# Variants of an antibody Fv against an actinomycete DNA-binding protein

The starting design is an antibody Fv that sits against a mostly helical surface of its target, an Actinomycetes DNA-binding protein of the methylated-DNA-[protein]-cysteine S-methyltransferase family. All structures and binding outcomes here are computed, and none has been checked by experiment.

Target: MREELVEAVLRVVESIPAGHAATYGMIARAVGTGPRVVGRIMHDWGGSVPWWRVVNVHGTFPTTVRGDGLSHWEQEGMRHDPVRGRLALSACLVDQDWLDTVAQTVLENLRNSAEMSDL

Starting design: VH: QVQLVQSGAEVKKPGSSVKVSCKASGGDFDFSMISWVRQAPGQGLEYLGEVLVIPEITNYNKKFKGRVTITADKSTSTAYMELSSLRSEDTAVYYCARTRKENGIFDRGLAYWGQGTMVTVSS VL: DVVMTQSPLSLPVTLGQPASISCRSSQSLLYSNGNSYLNWFQQRPGQSPRRLIYKASNRDSGVPDRFSGSGSGTDFTLKISRVEAEDVGVYYCMQSLQPPKTFGQGTKLEIK

Backbone model:
Amino acid sequence: MREELVEAVLRVVESIPAGHAATYGMIARAVGTGPRVVGRIMHDWGGSVPWWRVVNVHGTFPTTVRGDGLSHWEQEGMRHDPVRGRLALSACLVDQDWLDTVAQTVLENLRNSAEMSDL
Amino acid sequence: QVQLVQSGAEVKKPGSSVKVSCKASGGDFDFSMISWVRQAPGQGLEYLGEVLVIPEITNYNKKFKGRVTITADKSTSTAYMELSSLRSEDTAVYYCARTRKENGIFDRGLAYWGQGTMVTVSS
Amino acid sequence: DVVMTQSPLSLPVTLGQPASISCRSSQSLLYSNGNSYLNWFQQRPGQSPRRLIYKASNRDSGVPDRFSGSGSGTDFTLKISRVEAEDVGVYYCMQSLQPPKTFGQGTKLEIK
């Protein structure tokens, strides 16, 4: 299921630069959906994007990926508590308005491709 | 003190290409957006497109799609706009402009403007 | 594309008197964060554009307080409380919510 929303979420996550992060809620706001929908998209299709840059509001992600996520955080110099598996959000989060701009650019590009198909 | 300095004026023949540079100093180039706007003699402002420097993604005005290429070089803090297949109607002043990204404010507007680059297309 | 319509296109004003420029968008510029992404620019003769107002009502640094912006959604106004000789030029509104960014036609302000 690679609908426009799924593609938008994945491209937005791909756009988060190394050493930086966003929360599920930040991404949801940027693409116009809910955090649980973003979570489902990441679960179903997120393996090929930098998923370790996406965390909940506590700076954590599911325990099933914690070890792999911590390794990625260390490689990118992302400040965190390795014992608790918590990212230092104030040090790593991108600006929300920047993320919104990324998402709007992605969505416009997807719609332009769809409009060309309709002609 | 954010500054945008553009390359010098160009005179081009129809069918050729032009590449205009926009060197940024001051501010945070990496998290900024550089937009390109043109103004034909006696006319209003017309948006061509933009680049978010990181992750270097672009958006183009559909009217110019296929002829405009916008890039950014983080190592030199420079953005480029290339317009191909030039026509006499492309004679204009070409401006680069940049968003403000200061004190956690990213306003999507065109806060800072370059001095403009006159491109003249004539045979 | 969002169409931006300015009124009037030509605005002769007596020095010291107020001036008002209207801008209307074909779609709402109000975003979910409560901001309207409408910008105002001044272009003096022979110069690059200069931003005066962002997000409908916020003056940029260094812009005199005689300039003010108002409005939300689709209808916006730029006001100059007392026009000075240096205010001669063309004023543009621009929306920055929906790509591609689009400008109004411009309003030429002249001193009578």

H: and L: mark the binder's heavy and light chains, each numbered sequentially; unprefixed residues belong to the target. H:Phe31 rests on Pro17, His20 and Trp98, and CDR-H2 touches Ser15, Thr101, Val102 and Thr105. H:Phe106 lies against Asp97 and Trp98. H:Arg108, L:Tyr37 and L:Lys55 make polar contacts with Asp97, and L:Tyr31 with Asp100. Each design is built from and compared with the reference, the best design so far.

1. In CDR-H1, H:Met33 grazes Thr101; in CDR-H3, H:Ile105 has no lasting target contact. Do H:p.Met33Phe and H:p.Ile105Glu together weaken binding? No, they greatly strengthen predicted binding, and this design becomes the reference. H:Phe33 covers Thr101, Val102 and Thr105, while H:Glu105 just reaches Asp95. Elsewhere, H:Phe31 gains a backbone hydrogen bond to Trp98. Fuller packing or replacing an idle hydrophobic side chain could help, but this design cannot separate them.

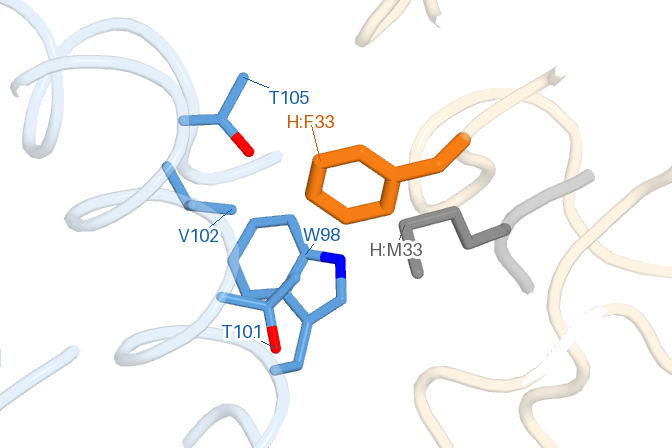
H:p.Met33Phe, with the old side chain gray, the new one orange, and target Trp98, Thr101, Val102 and Thr105 blue. In every panel, a dashed line is a polar contact in that particular model; the text goes by what most predictions agree on, which may be fewer bonds.

2. H:Lys101 in CDR-H3 forms a salt bridge with Asp95. Should we expect H:p.Lys101Tyr to boost binding? Yes, a boost is predicted, and the change is carried forward. The tyrosine lies against Asp95 and Trp98 and hydrogen-bonds to the Asp95 backbone, while L:Lys55 loses its salt bridge to Asp97. The benefit may come less from the ring than from removing a charge that is costly to shield from water.

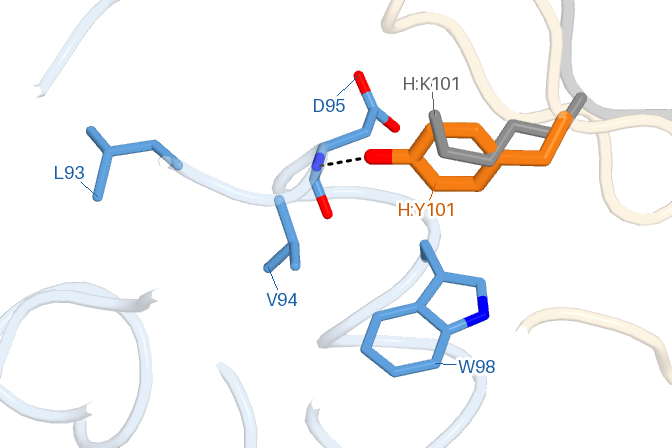
H:p.Lys101Tyr beside target Leu93, Val94, Asp95 and Trp98.

3. L:Ser32 in CDR-L1 only brushes Arg29. In which direction does L:p.Ser32Arg move binding? Neither: predicted binding is about the same, and the reference stays. The arginine forms a salt bridge with Asp100 and a hydrogen bond to the Arg29 backbone, but repulsion from the Arg29 side chain may cancel these gains.

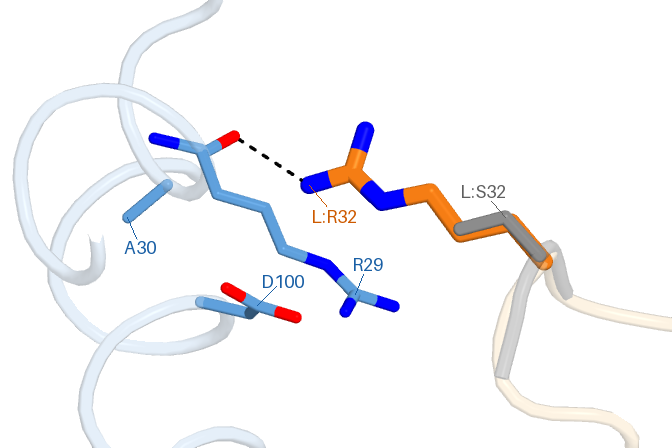
L:p.Ser32Arg beside target Arg29, Ala30 and Asp100.

4. H:Asn59 in CDR-H2 hydrogen-bonds to the backbones of Thr105 and Asn109 and touches Glu108 and Asn109. Is H:p.Asn59Tyr a gain-of-affinity change? No, predicted affinity is essentially unchanged, so it is not kept. Of those contacts, tyrosine retains only Glu108, which L:Pro99 now also touches. The lost hydrogen bonds may be worth little more than bonds to water.

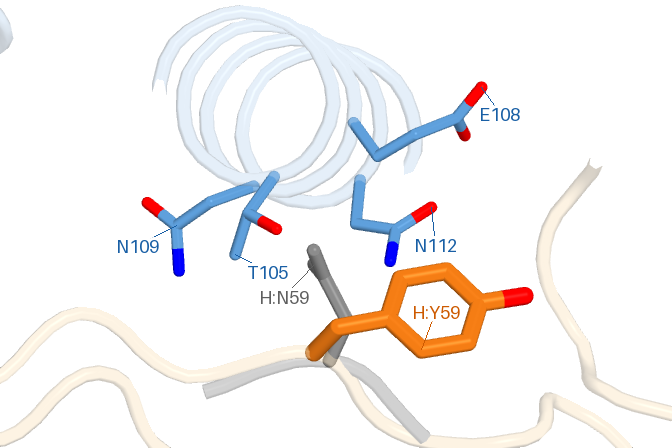
H:p.Asn59Tyr beside target Thr105, Glu108, Asn109 and Asn112.

5. The reference still has H:Asn59 bonded to the Thr105 and Asn109 backbones. What does H:p.Asn59Gln do to binding? It leaves modelled binding much as it was, and asparagine stays. The longer amide also loses those bonds and rests on Glu108, again suggesting a tolerant position.

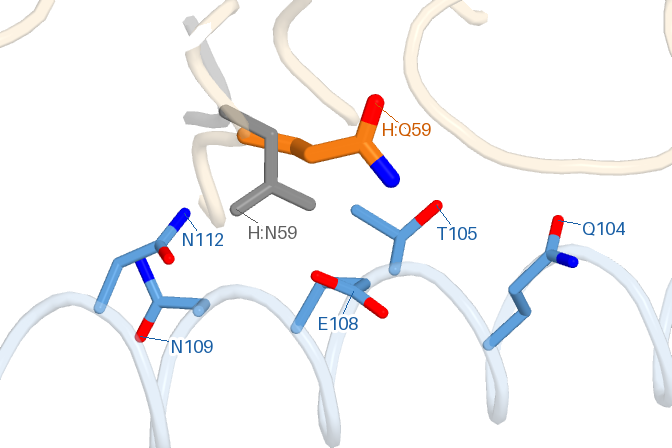
H:p.Asn59Gln beside target Thr105, Glu108 and Asn109.

6. H:Phe31 in CDR-H1 contacts Pro17, His20, Val94 and Trp98, while L:Tyr31 in CDR-L1 touches and hydrogen-bonds to Asp100. Is binding gained or reduced with H:p.Phe31Ile plus L:p.Tyr31Asn? Reduced, by prediction, so neither is kept. H:Ile31 holds Pro17 and Trp98 but misses His20 and Val94, and L:Asn31 makes no stable contact. H:Asp30 also leaves Pro17, and H:Phe106 leaves Asp97. Either change could be responsible.

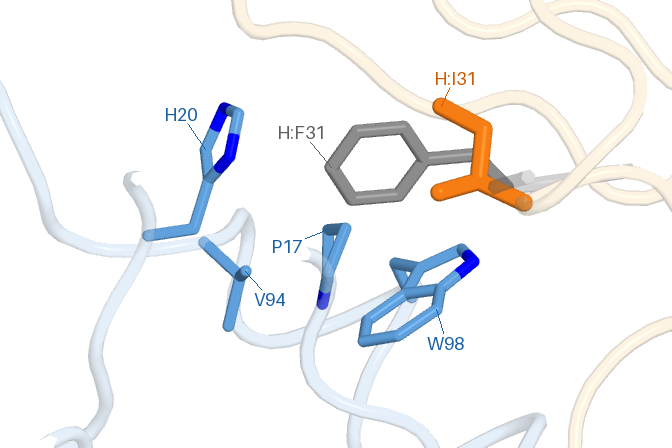
H:p.Phe31Ile beside target Pro17, His20, Val94 and Trp98.

7. Besides its packing around Pro17 and His20, H:Phe31 hydrogen-bonds to Trp98 through its own backbone. Does H:p.Phe31Leu weaken binding? No, predicted binding looks unaffected, and the reference stands. Leucine keeps that bond and the same packing as isoleucine, while L:Lys55 regains Asp97. The ring therefore seems dispensable. This points toward L:p.Tyr31Asn as the cost in design 6, although isoleucine's different branching could also matter.

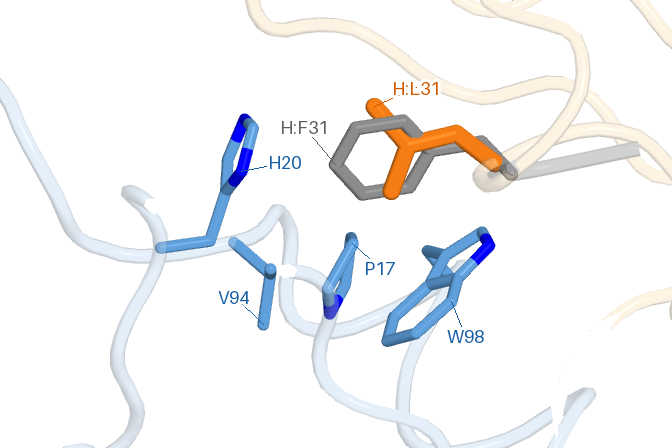
H:p.Phe31Leu beside target Pro17, His20, Val94 and Trp98.

8. H:Phe33 spans Thr101, Val102 and Thr105. Should we expect the reversion H:p.Phe33Met to boost binding? No, expect little change; phenylalanine stays. Methionine loses Val102 but reaches both threonines, which apparently suffices. This hints that H:p.Ile105Glu matters in design 1, though it is not tested alone and the reference now also contains H:Tyr101.

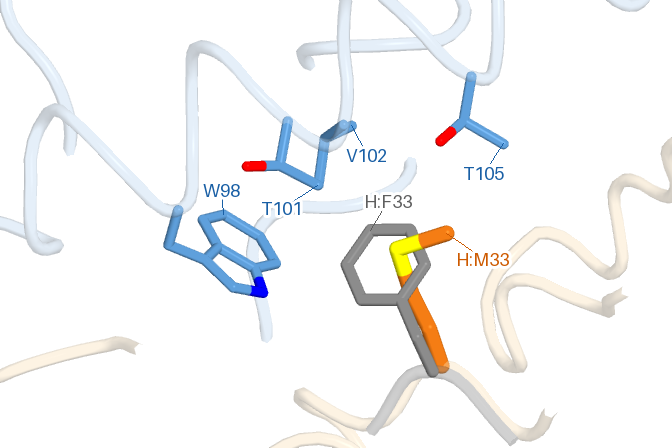
H:p.Phe33Met beside target Trp98, Thr101, Val102 and Thr105.

9. H:Phe106 in CDR-H3 nestles among Asp95, Asp97, Trp98 and Thr101. Which way does binding move with H:p.Phe106Asp? Sharply downward in the prediction, so the change is dropped. The aspartate touches Trp98 and makes a backbone hydrogen bond to Asp95, but the other packing disappears. Losing the ring and placing a negative charge near two target aspartates probably both hurt.

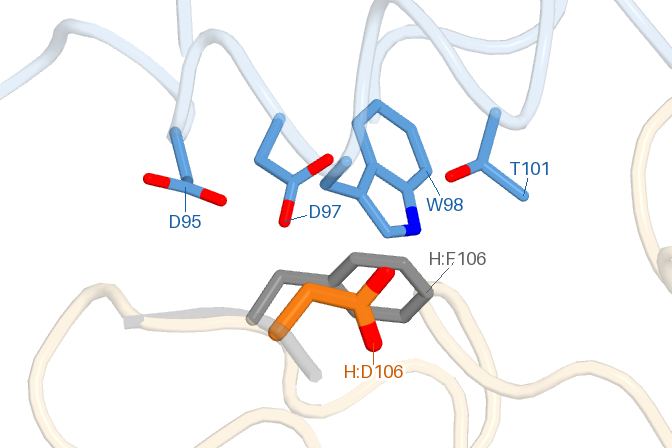
H:p.Phe106Asp beside target Asp95, Asp97, Trp98 and Thr101.

10. H:Phe33 covers Thr101, Val102 and Thr105, and L:Ser32 skims Arg29. Do H:p.Phe33Met and L:p.Ser32Thr together bring a gain of affinity? No, computed affinity is about level, and the reference holds. Methionine again gives up Val102, and L:Thr32 has no persistent partner, suggesting that the light touch on Arg29 contributes little.

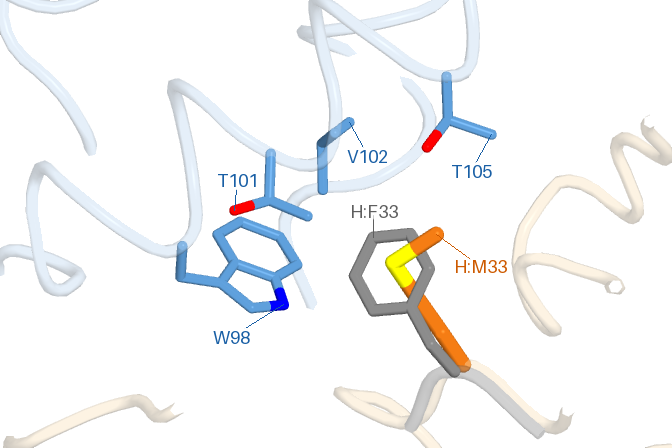
H:p.Phe33Met with target Trp98, Thr101, Val102 and Thr105.

11. H:Phe106 lies against Asp95, Asp97, Trp98 and Thr101. What does H:p.Phe106Ile do to binding? It impairs predicted binding and is set aside. Isoleucine reaches only Asp97 and Trp98, and the hydrogen bonds from H:Tyr101 to Asp95 and L:Tyr31 to Asp100 vanish. The penalty is smaller than with aspartate, so hydrophobicity seems to help, but the broad ring may be needed to seat neighbouring residues.

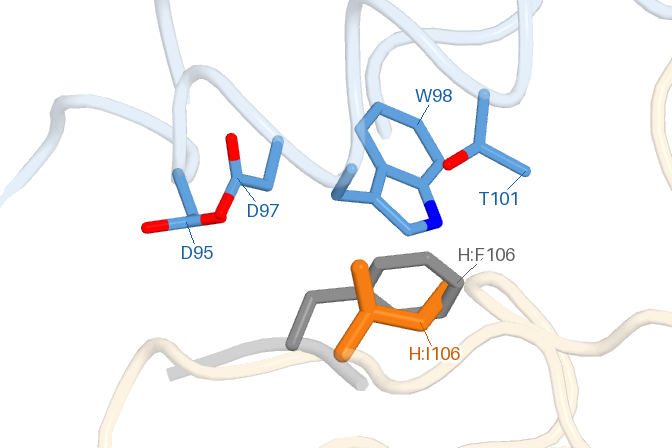
H:p.Phe106Ile beside target Asp95, Asp97, Trp98 and Thr101.

12. L:Tyr37 in CDR-L1 touches and hydrogen-bonds to Asp97. Is binding gained or reduced with L:p.Tyr37Lys? Neither, as modelled, and tyrosine remains. Lysine forms a salt bridge with Asp97, and L:Ser32 bonds to Arg29, while H:Asn59 loses its hold on Thr105 and Asn109. One polar partner for Asp97 can apparently replace another.

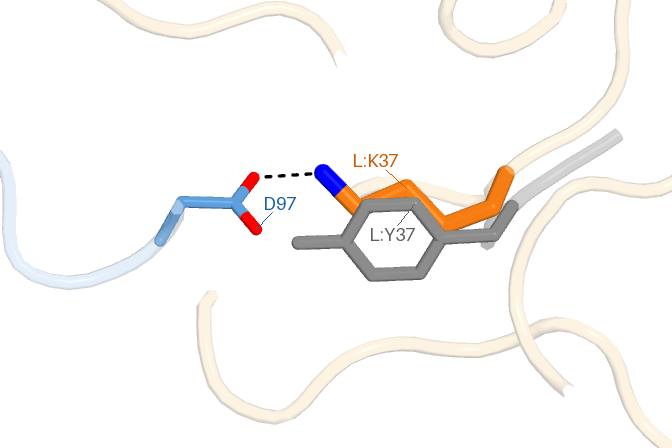
L:p.Tyr37Lys beside target Asp97.

13. H:Tyr101 rests on Asp95 and Trp98 and bonds to the Asp95 backbone. Does H:p.Tyr101Leu weaken binding? No, predicted binding is about the same, and the reference is retained. Leucine has no consistent target contact. Elsewhere, Glu108 gains a hydrogen bond from H:Asn59 but lies near the like-charged H:Glu50. That leucine matches tyrosine supports the inference that design 2 benefits mainly from removing lysine.

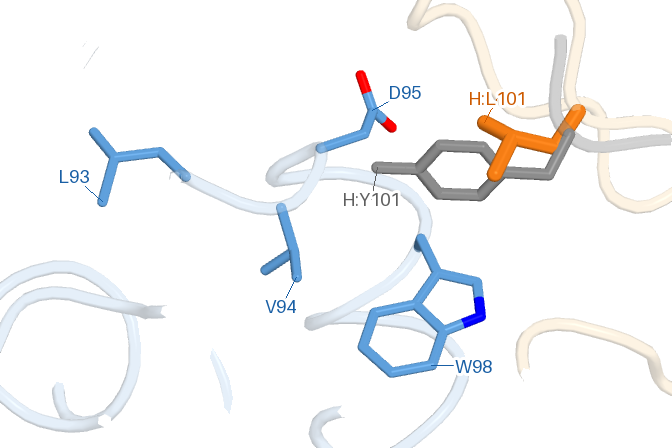
H:p.Tyr101Leu beside target Leu93, Val94, Asp95 and Trp98.

14. H:Tyr101 and H:Phe106 both contact Asp95 and Trp98, with the latter also on Asp97 and Thr101. Should we expect H:p.Tyr101Trp with H:p.Phe106Asp to boost binding? No, expect a steep decline; neither is kept. The binder cannot be placed reliably, so its contacts are unknown. Design 9 suggests that the aspartate is enough to explain this, leaving the tryptophan's effect unresolved.

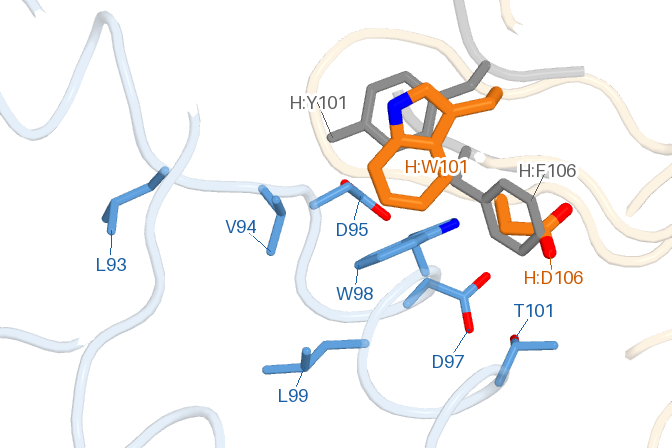
H:p.Tyr101Trp and H:p.Phe106Asp, laid onto the reference's pose, beside target Asp95, Asp97, Trp98 and Thr101.

15. H:Thr58 in CDR-H2 hydrogen-bonds to Asn109 through its own backbone. In which direction does H:p.Thr58Ala move binding? Upward: predicted binding improves, and this design becomes the reference. Alanine keeps the bond, while Glu108 gains a hydrogen bond from H:Asn59 and contact with L:Pro99. A smaller side chain may let the loop settle, but both contacts also appear in design 13 without a gain, so they do not fully explain the result.

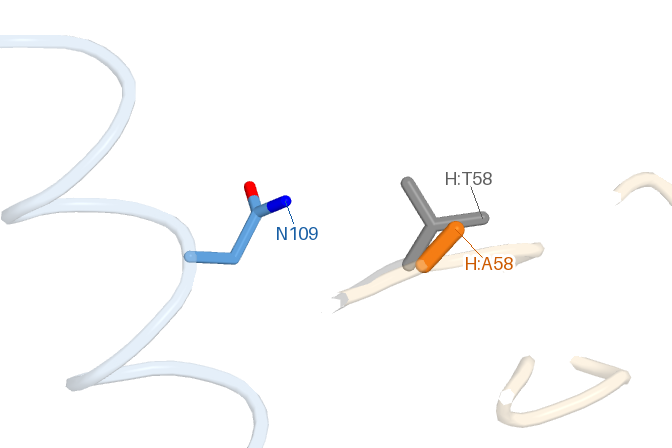
H:p.Thr58Ala beside target Asn109.

Design 15 is the best overall, with a confidently modelled interface and far better predicted binding than the start. It carries H:p.Met33Phe, H:p.Thr58Ala, H:p.Lys101Tyr and H:p.Ile105Glu.

Final design: VH: QVQLVQSGAEVKKPGSSVKVSCKASGGDFDFSFISWVRQAPGQGLEYLGEVLVIPEIANYNKKFKGRVTITADKSTSTAYMELSSLRSEDTAVYYCARTRYENGEFDRGLAYWGQGTMVTVSS VL: DVVMTQSPLSLPVTLGQPASISCRSSQSLLYSNGNSYLNWFQQRPGQSPRRLIYKASNRDSGVPDRFSGSGSGTDFTLKISRVEAEDVGVYYCMQSLQPPKTFGQGTKLEIK

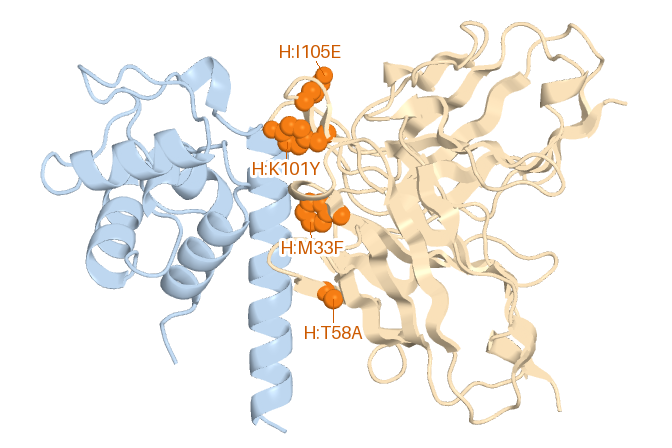
The whole final complex, with the target pale blue, the binder pale orange, and side chains that differ from the start as orange spheres.

Against this target, the predictions most clearly favor an aromatic ring at H:106, set among Asp95, Asp97, Trp98 and Thr101. Hydrophobic residues extend the interface: phenylalanine or leucine at H:31, and phenylalanine or methionine at H:33. The favored designs give the target's aspartates polar partners, with H:Arg108 and either tyrosine or lysine at L:37 serving Asp97, and L:Tyr31 serving Asp100. They also have alanine at H:58, uncharged tyrosine or leucine at H:101 and, on indirect evidence, glutamate at H:105. H:59 and L:32 tolerate the changes tried without predicted benefit. The predictions argue against aspartate or isoleucine at H:106, lysine at H:101, and pairing isoleucine at H:31 with asparagine at L:31.